Substitutions in a nanobody designed against a bacterial ArsR family regulator

The target was a bacterial DNA-binding transcriptional regulator of the ArsR family: MTNEILSHPVDLAHPNCEEITLTQVLFALSDPSRLEIVRQLDDGPLEMARCHLSDPNVPKSTRSHLMKVLRESGVVWNKPNGRGRLLSLRREELDQRFPGLLDAVLNVAKG

The starting nanobody, numbered sequentially along its chain, was: QVQLVESGGGLVQAGGSLRLSCAASRYISDFKAMAWFRRAPGKEREFVAAIYIKNEFPYYADSVKGRFTISRDHAKNTVSLQMNSLRPEDTAVYYCAIMRRYLTITRPESYDYWGQGTRVTVSA

In silico complex, binder last:
């Protein structure tokens, strides 16, 4: 029973590196809530349960959609981790594909 | 700007354990990550383990997963590397390093300040 529970976190689809496009990345980064999530991940990988938005009134369906956009754009890895999910930035691939882009966005967002 | 001092190196038999520590000369809360690298004679520096400063998420090289544990002590402003089940191929000088801006966590070029190193020798 416990083994089956631990073995069934859904392995979500992610684009291959060559499928990541600049416009999809820019779209993913253009939303205040998605940018808030990305800023948290700039401090390191984070369990999904510990990732939060500063607005507590955001519906769960909206939060799920935000995560889907970040994953499908190629900005965020969303992978199984035990019974939960671990989020991390696809920093190496984004830096390879779009040198300097993520740093420019994150440095300005701090100001 | 920040000085890093490693300690805890020494001679140990294969299968034994050592604990390395890296002390920083000031609070490091504005840095992104601290890491351990090692250099064996005649080889390039290689990544061993890192810890993100703010959320304390650890990363390990495949060769040390399950044997080494990296951790942070906020009160002492130190990062430690517990090395268990040591093997002769772990023999190296171990260097502590710290990254101000997030870049590639496993690349030495990403790290701004380095300690002078501590020698670990694992005898067969």
């Amino acid at each position: 029973m416990t083994n089956e529970i631990l073995s069934h976190p859904v392995d979500l689809a992610h684009p291959n590196c060559e499928e990541i496009t600049l416009t999809q990345v820019l779209f993913a980064l253009s939303d205040p809530s998605r940018l808030e999530i990305v800023r948290q991940l700039d401090d390191g990988p984070l369990e999904m349960a510990r990732c939060h938005l500063s607005d507590p009134n955001v519906p769960k369906s909206t939060r799920s959609h935000l995560m889907k956009v970040l994953r499908e754009s190629g900005v965020v890895w969303n992978k199984p981790n035990g019974r939960g999910r671990l989020l991390s930035l696809r920093r190496e691939e984004l830096d390879q594909r779009f040198p300097g882009l993520l740093d420019a966005v994150l440095n300005v967002a701090k100001g | 700007q920040v000085q890093l001092v490693e300690s805890g190196g020494g001679l140990v038999q294969a299968g034994g354990s050592l604990r390395l520590s890296c002390a920083a000369s000031r609070y490091i809360s504005d840095f992104k990550a601290m890491a351990w690298f090692r250099r064996a004679p005649g080889k390039e520096r290689e990544f061993v383990a890192a810890i993100y400063i703010k959320n304390e998420f650890p990363y390990y090289a495949d060769s040390v997963k399950g044997r080494f544990t990296i951790s942070r002590d906020h009160a002492k402003n130190t990062v430690s590397l517990q090395m268990n089940s040591l093997r002769p191929e772990d023999t190296a000088v171990y260097y502590c390093a710290i990254m101000r801006r997030y870049l590639t966590i496993t690349r030495p070029e990403s790290y701004d300040y380095w300690g002078q190193g501590t020698r670990v020798t694992v005898s067969a």

All structures and effects described here were computed, and none was measured experimentally.

The first variant combined Y52F in CDR2 with T104R in CDR3. Binder Y52 had rested on the target loop formed by D43, G44 and P45, and T104 on the target's helical E92. The variant outperformed the starting design in silico and became the parent. Both new residues kept the same partners, so the contacts neither explained the gain nor assigned it to one substitution.

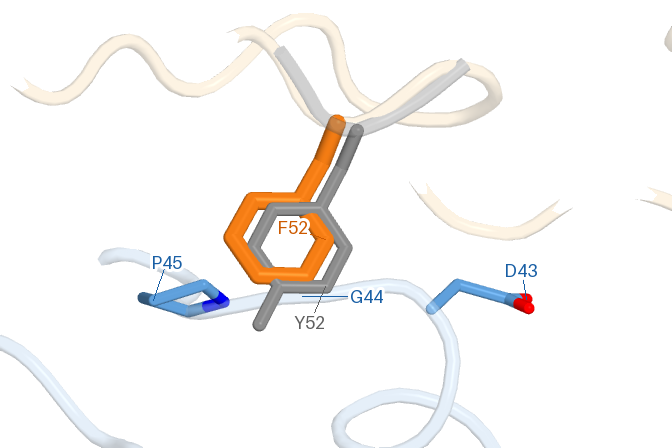
Y52F beside target D43, G44 and P45, with the old side chain in gray, the new one in orange and target residues in blue. Dashes in these pictures mark polar contacts in a single prediction; the description keeps to bonds found in a majority of the models.

F52W and K54H were then introduced together. In the parent, F52 covered target D43 to P45, and K54 formed a salt bridge with target D43. The pair was predicted to be very harmful and was discarded. No reliable complex was obtained. The larger indole may have crowded the loop, or histidine may have forfeited a useful charge.

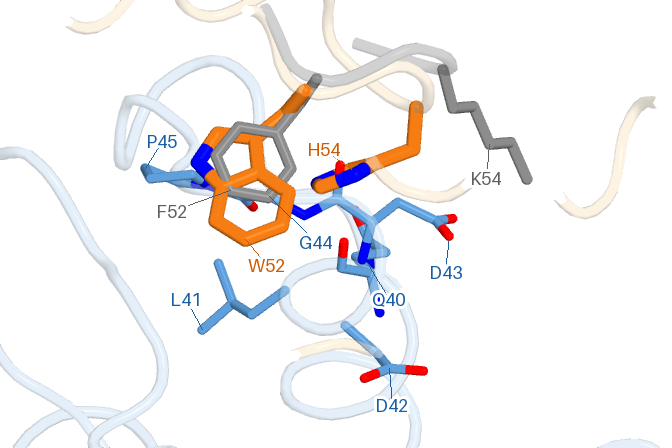
F52W and K54H overlaid on the parent's pose, near target Q40 to P45.

N55K replaced a CDR2 asparagine that hydrogen-bonded to the backbone of target D43, G44 and P45. This variant underperformed greatly in silico, and N55 stayed. The binder could not be placed with confidence. A long, flexible lysine probably could not reproduce the bonds that a short amide made along the loop.

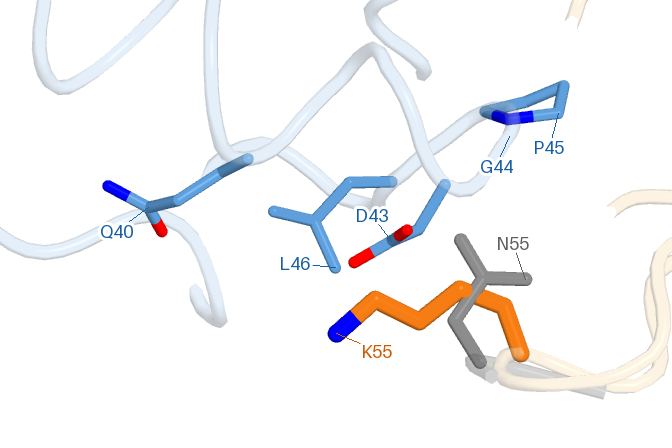
N55K near target Q40 and D43 to L46.

F57L exchanged a CDR2 ring lying against target P45 and L86 for a branched side chain. It was predicted to do severe harm and was dropped. The binding mode became uncertain, suggesting that hydrophobicity alone was insufficient here. Aromatic faces commonly stack well on proline, and leucine offers no such surface.

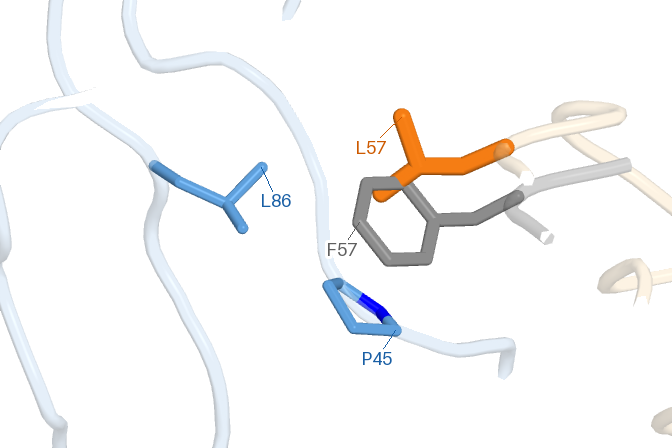
F57L beside target P45 and L86.

In CDR3, Y102G removed a tyrosine that contacted target D42 and R91 and made a backbone hydrogen bond to the latter. The substitution was predicted to be helpful and was carried forward. G102 only grazed target R91 and D103, but binder L103 took over the backbone bond and F52 reached R91. Binder K32 lost its salt bridge to target D43 and came near the like-charged R91. The small, flexible glycine may have let its neighbors settle around R91 well enough to offset those costs.

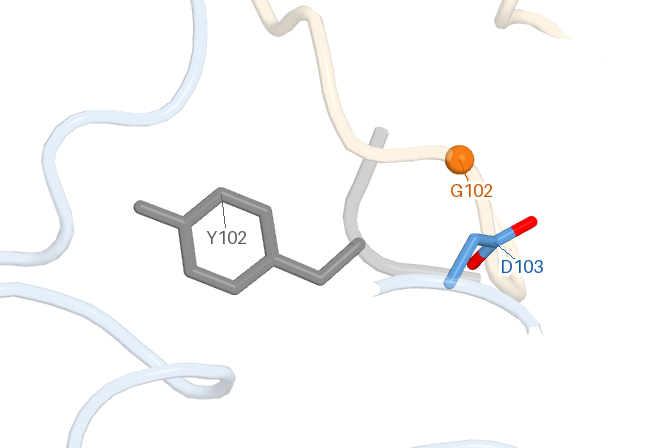
Y102G near target D103, with the previous binder overlaid on the new pose.

F57Y added a hydroxyl to the ring that met target P45 and L86. The change was predicted to be harmless but brought no advantage, so F57 remained. Tyrosine touched the same residues, consistent with the aromatic ring being the important feature.

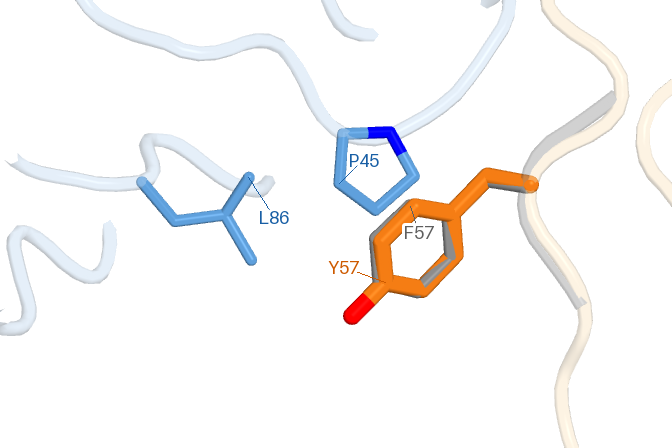
F57Y beside target P45 and L86.

R104Y replaced an arginine that, in the current parent, lay against target E92 and D95 and formed salt bridges with both. The variant underperformed by a wide margin in silico and was set aside. Y104 kept both partners and hydrogen-bonded to D95, and binder Y59 reached target P45. However, the salt bridges disappeared, as did the backbone bond from binder L103 to target R91. The bulky, rigid ring may have displaced the adjacent CDR3 backbone.

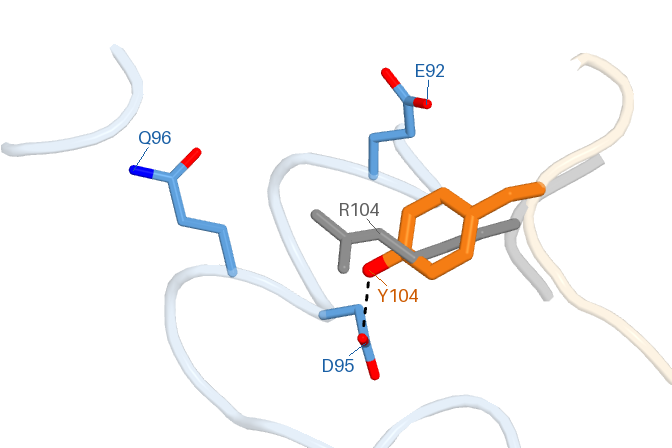
R104Y beside target E92, D95 and Q96.

F52Q put a polar amide in place of the ring spanning target D43, G44, P45 and R91. A large harmful effect was predicted, and the parent was unchanged. Modelling gave no dependable arrangement of the two chains. Glutamine presumably lacked the flat, nonpolar face needed to cover the loop's glycine and proline.

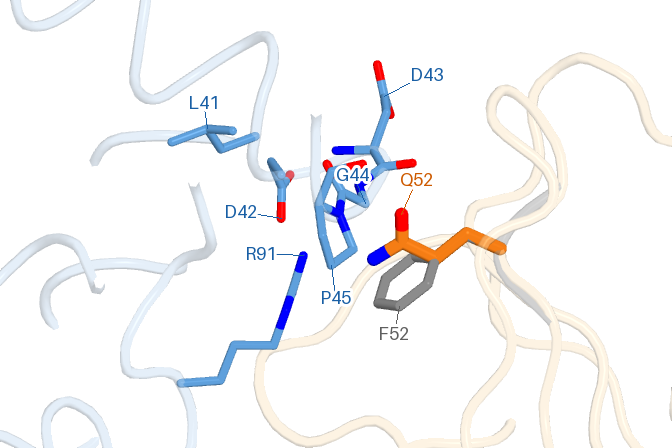
F52Q overlaid on the parent's pose, near target L41 to P45 and R91.

L103R altered the binder leucine that bonded through its backbone to target R91 and nestled among target R91, D95 and L102. In silico, it underperformed the parent badly and was not kept. Its position on the target was unresolved. A positive charge was probably poorly tolerated between the target's arginine and leucine, despite the acidic residues nearby.

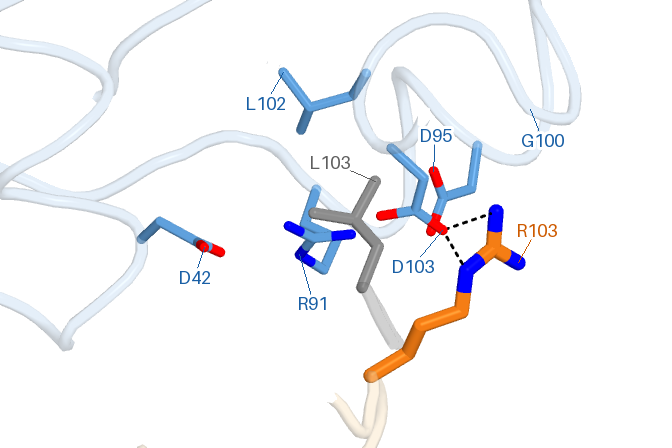
L103R near target D42, R91, D95, L102 and D103.

L103Y placed an aromatic residue at the same site, where leucine had touched target R91, D95 and L102. The predicted effect was neutral, and leucine was retained. Y103 lay against target R91, E92 and D95 and hydrogen-bonded to D95, while binder K32 and N55 gained bonds to the target backbone. These gains may have balanced the loss of the backbone bond to R91 and of some packing by binder F52 and R104.

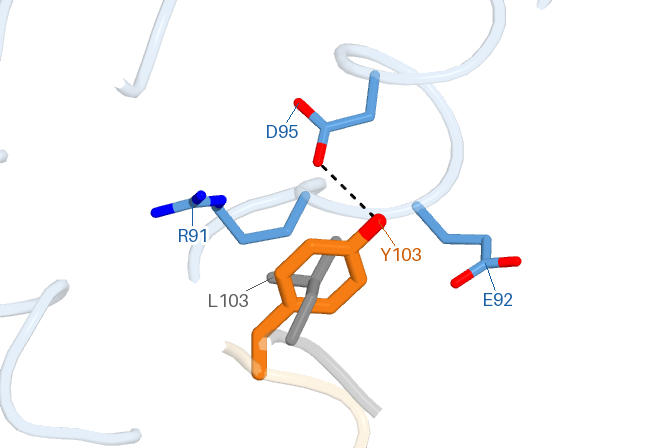
L103Y beside target R91, E92 and D95, with the previous binder overlaid on the new pose.

R104L removed the arginine that paired with target E92 and D95. This variant outperformed the parent in silico and replaced it. L104 made no salt bridges but rested against target R91, E92 and D95. Exposed salt bridges often contribute little because water competes for the charges, and leucine may have fitted the carbon portions of these side chains better than arginine or tyrosine had.

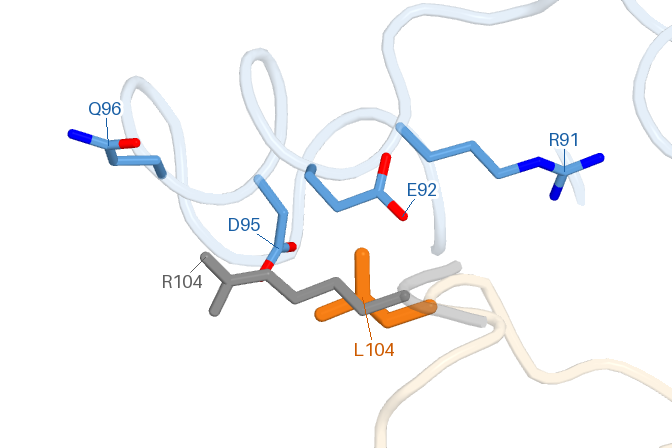
R104L beside target R91, E92, D95 and Q96.

F52Y restored the original tyrosine where phenylalanine contacted target D43, G44, P45 and R91. The reversion was predicted to be harmful, so F52 stayed. Y52 kept those contacts and added a hydrogen bond to R91, and binder N55 gained one to the backbone of target D43. Packing was lost, however, between binder K32 and target D42 and between binder I105 and target R91. Accommodating the hydroxyl apparently cost more than the new bonds returned.

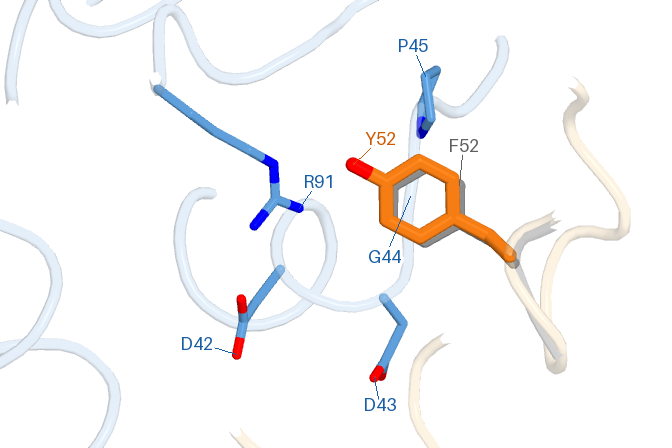
F52Y beside target D42 to P45 and R91.

L103R was tested again in the parent carrying L104, where binder L103 touched target D103 as well as R91, D95 and L102. It was predicted to be strongly harmful and was rejected. The arginine only brushed R91, the backbone bond was gone, and binder F52 also lost contact with R91. Binder K32 regained its salt bridge to target D43 but no longer lay against D42. The pattern was consistent with repulsion between the new arginine and target R91.

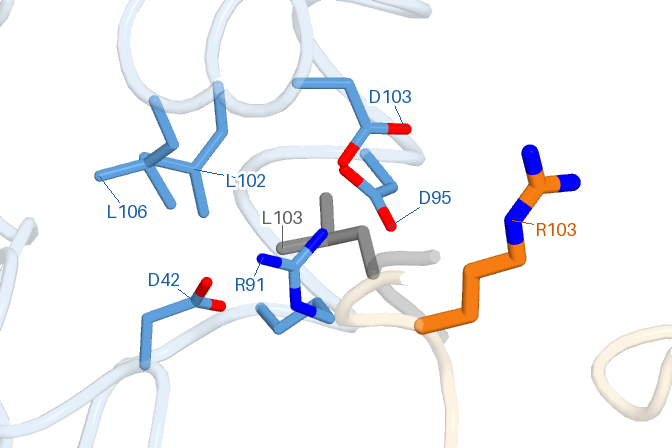
L103R near target D42, R91, D95, L102, D103 and L106.

K32E reversed the charge of a CDR1 lysine that formed a salt bridge with target D42 but also sat near the positive target residues R91 and K110. The variant underperformed severely in silico, leaving K32 in place. No credible binding mode emerged. Attraction to D42 probably mattered more than the nearby like charges, and glutamate would have faced the acidic target pair D42 and D43.

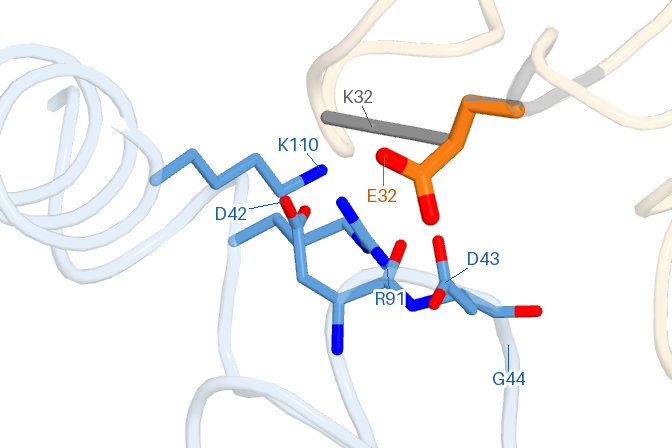
K32E overlaid on the parent's pose, near target D42, D43, G44, R91 and K110.

F57Y was next combined with L103G. Binder F57 had touched target P45 and L86, and L103 had lain among target R91, D95, L102 and D103. The combination was predicted to be highly harmful and was not adopted. Y57 preserved its contacts, whereas G103 scarcely reached R91. Binder F52 and R101 also separated from target R91 and N107, respectively. Because F57Y alone had been harmless in an earlier parent, removal of the leucine side chain was the likelier cause.

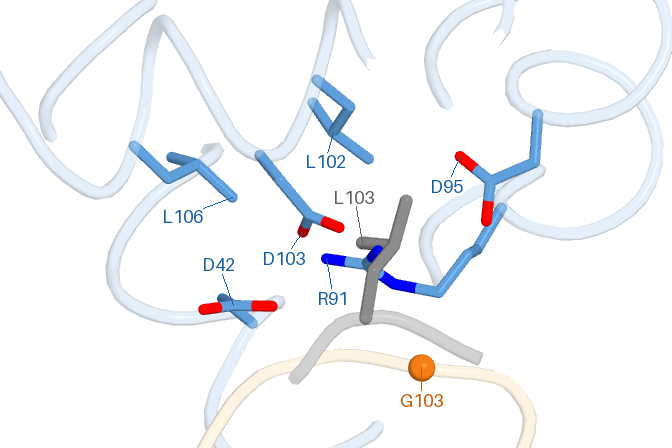
L103G near target D42, R91, D95, L102, D103 and L106.

F52Y and F57Y together added hydroxyls to both rings that met target P45, with F52 also touching target D43, G44 and R91, and F57 touching target L86. This variant underperformed in silico, and the parent was retained. Both rings kept their partners. As with F52Y alone, hydrogen bonds formed from Y52 to target R91 and from N55 to target D43, while binder I105 lost contact with R91. The resemblance suggested that position 52 accounted for the decline.

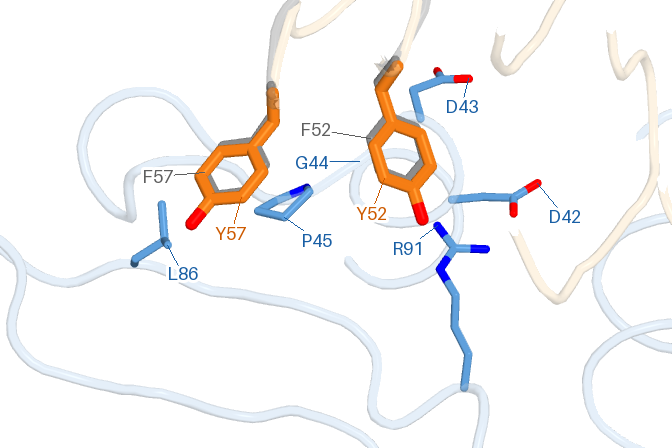
F52Y and F57Y beside target D42 to P45, L86 and R91.

The best design overall carried Y52F, Y102G and T104L, the last reached by way of arginine. It far outperformed the starting nanobody in silico, and its interface was predicted with confidence. Its sequence was: QVQLVESGGGLVQAGGSLRLSCAASRYISDFKAMAWFRRAPGKEREFVAAIFIKNEFPYYADSVKGRFTISRDHAKNTVSLQMNSLRPEDTAVYYCAIMRRGLLITRPESYDYWGQGTRVTVSA

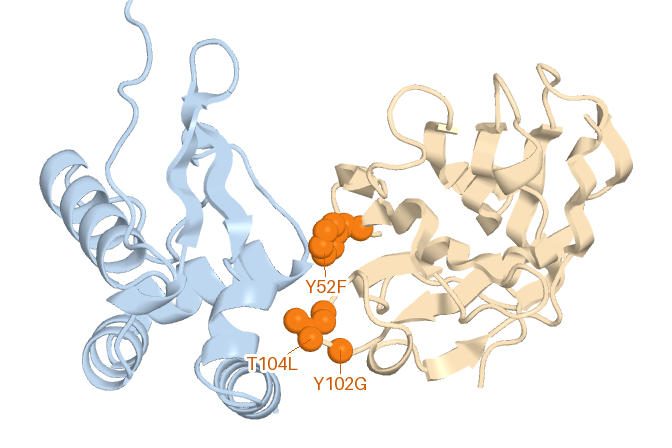
The final complex, with the target in pale blue, the binder in pale orange and side chains that differ from the start as orange spheres.

Taken together, the predictions favored a binder that covered the target's D43 to P45 segment with CDR2 and surrounded target R91 with nonpolar side chains. In CDR2, this meant phenylalanine at 52, phenylalanine or tyrosine at 57, and asparagine at 55 to bond with the target backbone. K54 also touched the target but was never changed alone. In CDR1, the positive K32 was preferred opposite target D42. In CDR3, the favored residues were glycine at 102, leucine at 103, where tyrosine was tolerated, and leucine at 104, even though that position faced charged residues. The predictions argued against tyrosine or glutamine at 52, tryptophan there combined with histidine at 54, lysine at 55, leucine at 57, glutamate at 32, arginine or glycine at 103, and tyrosine at 104. Around target R91, they generally favored close packing over additional hydrogen bonds or salt bridges.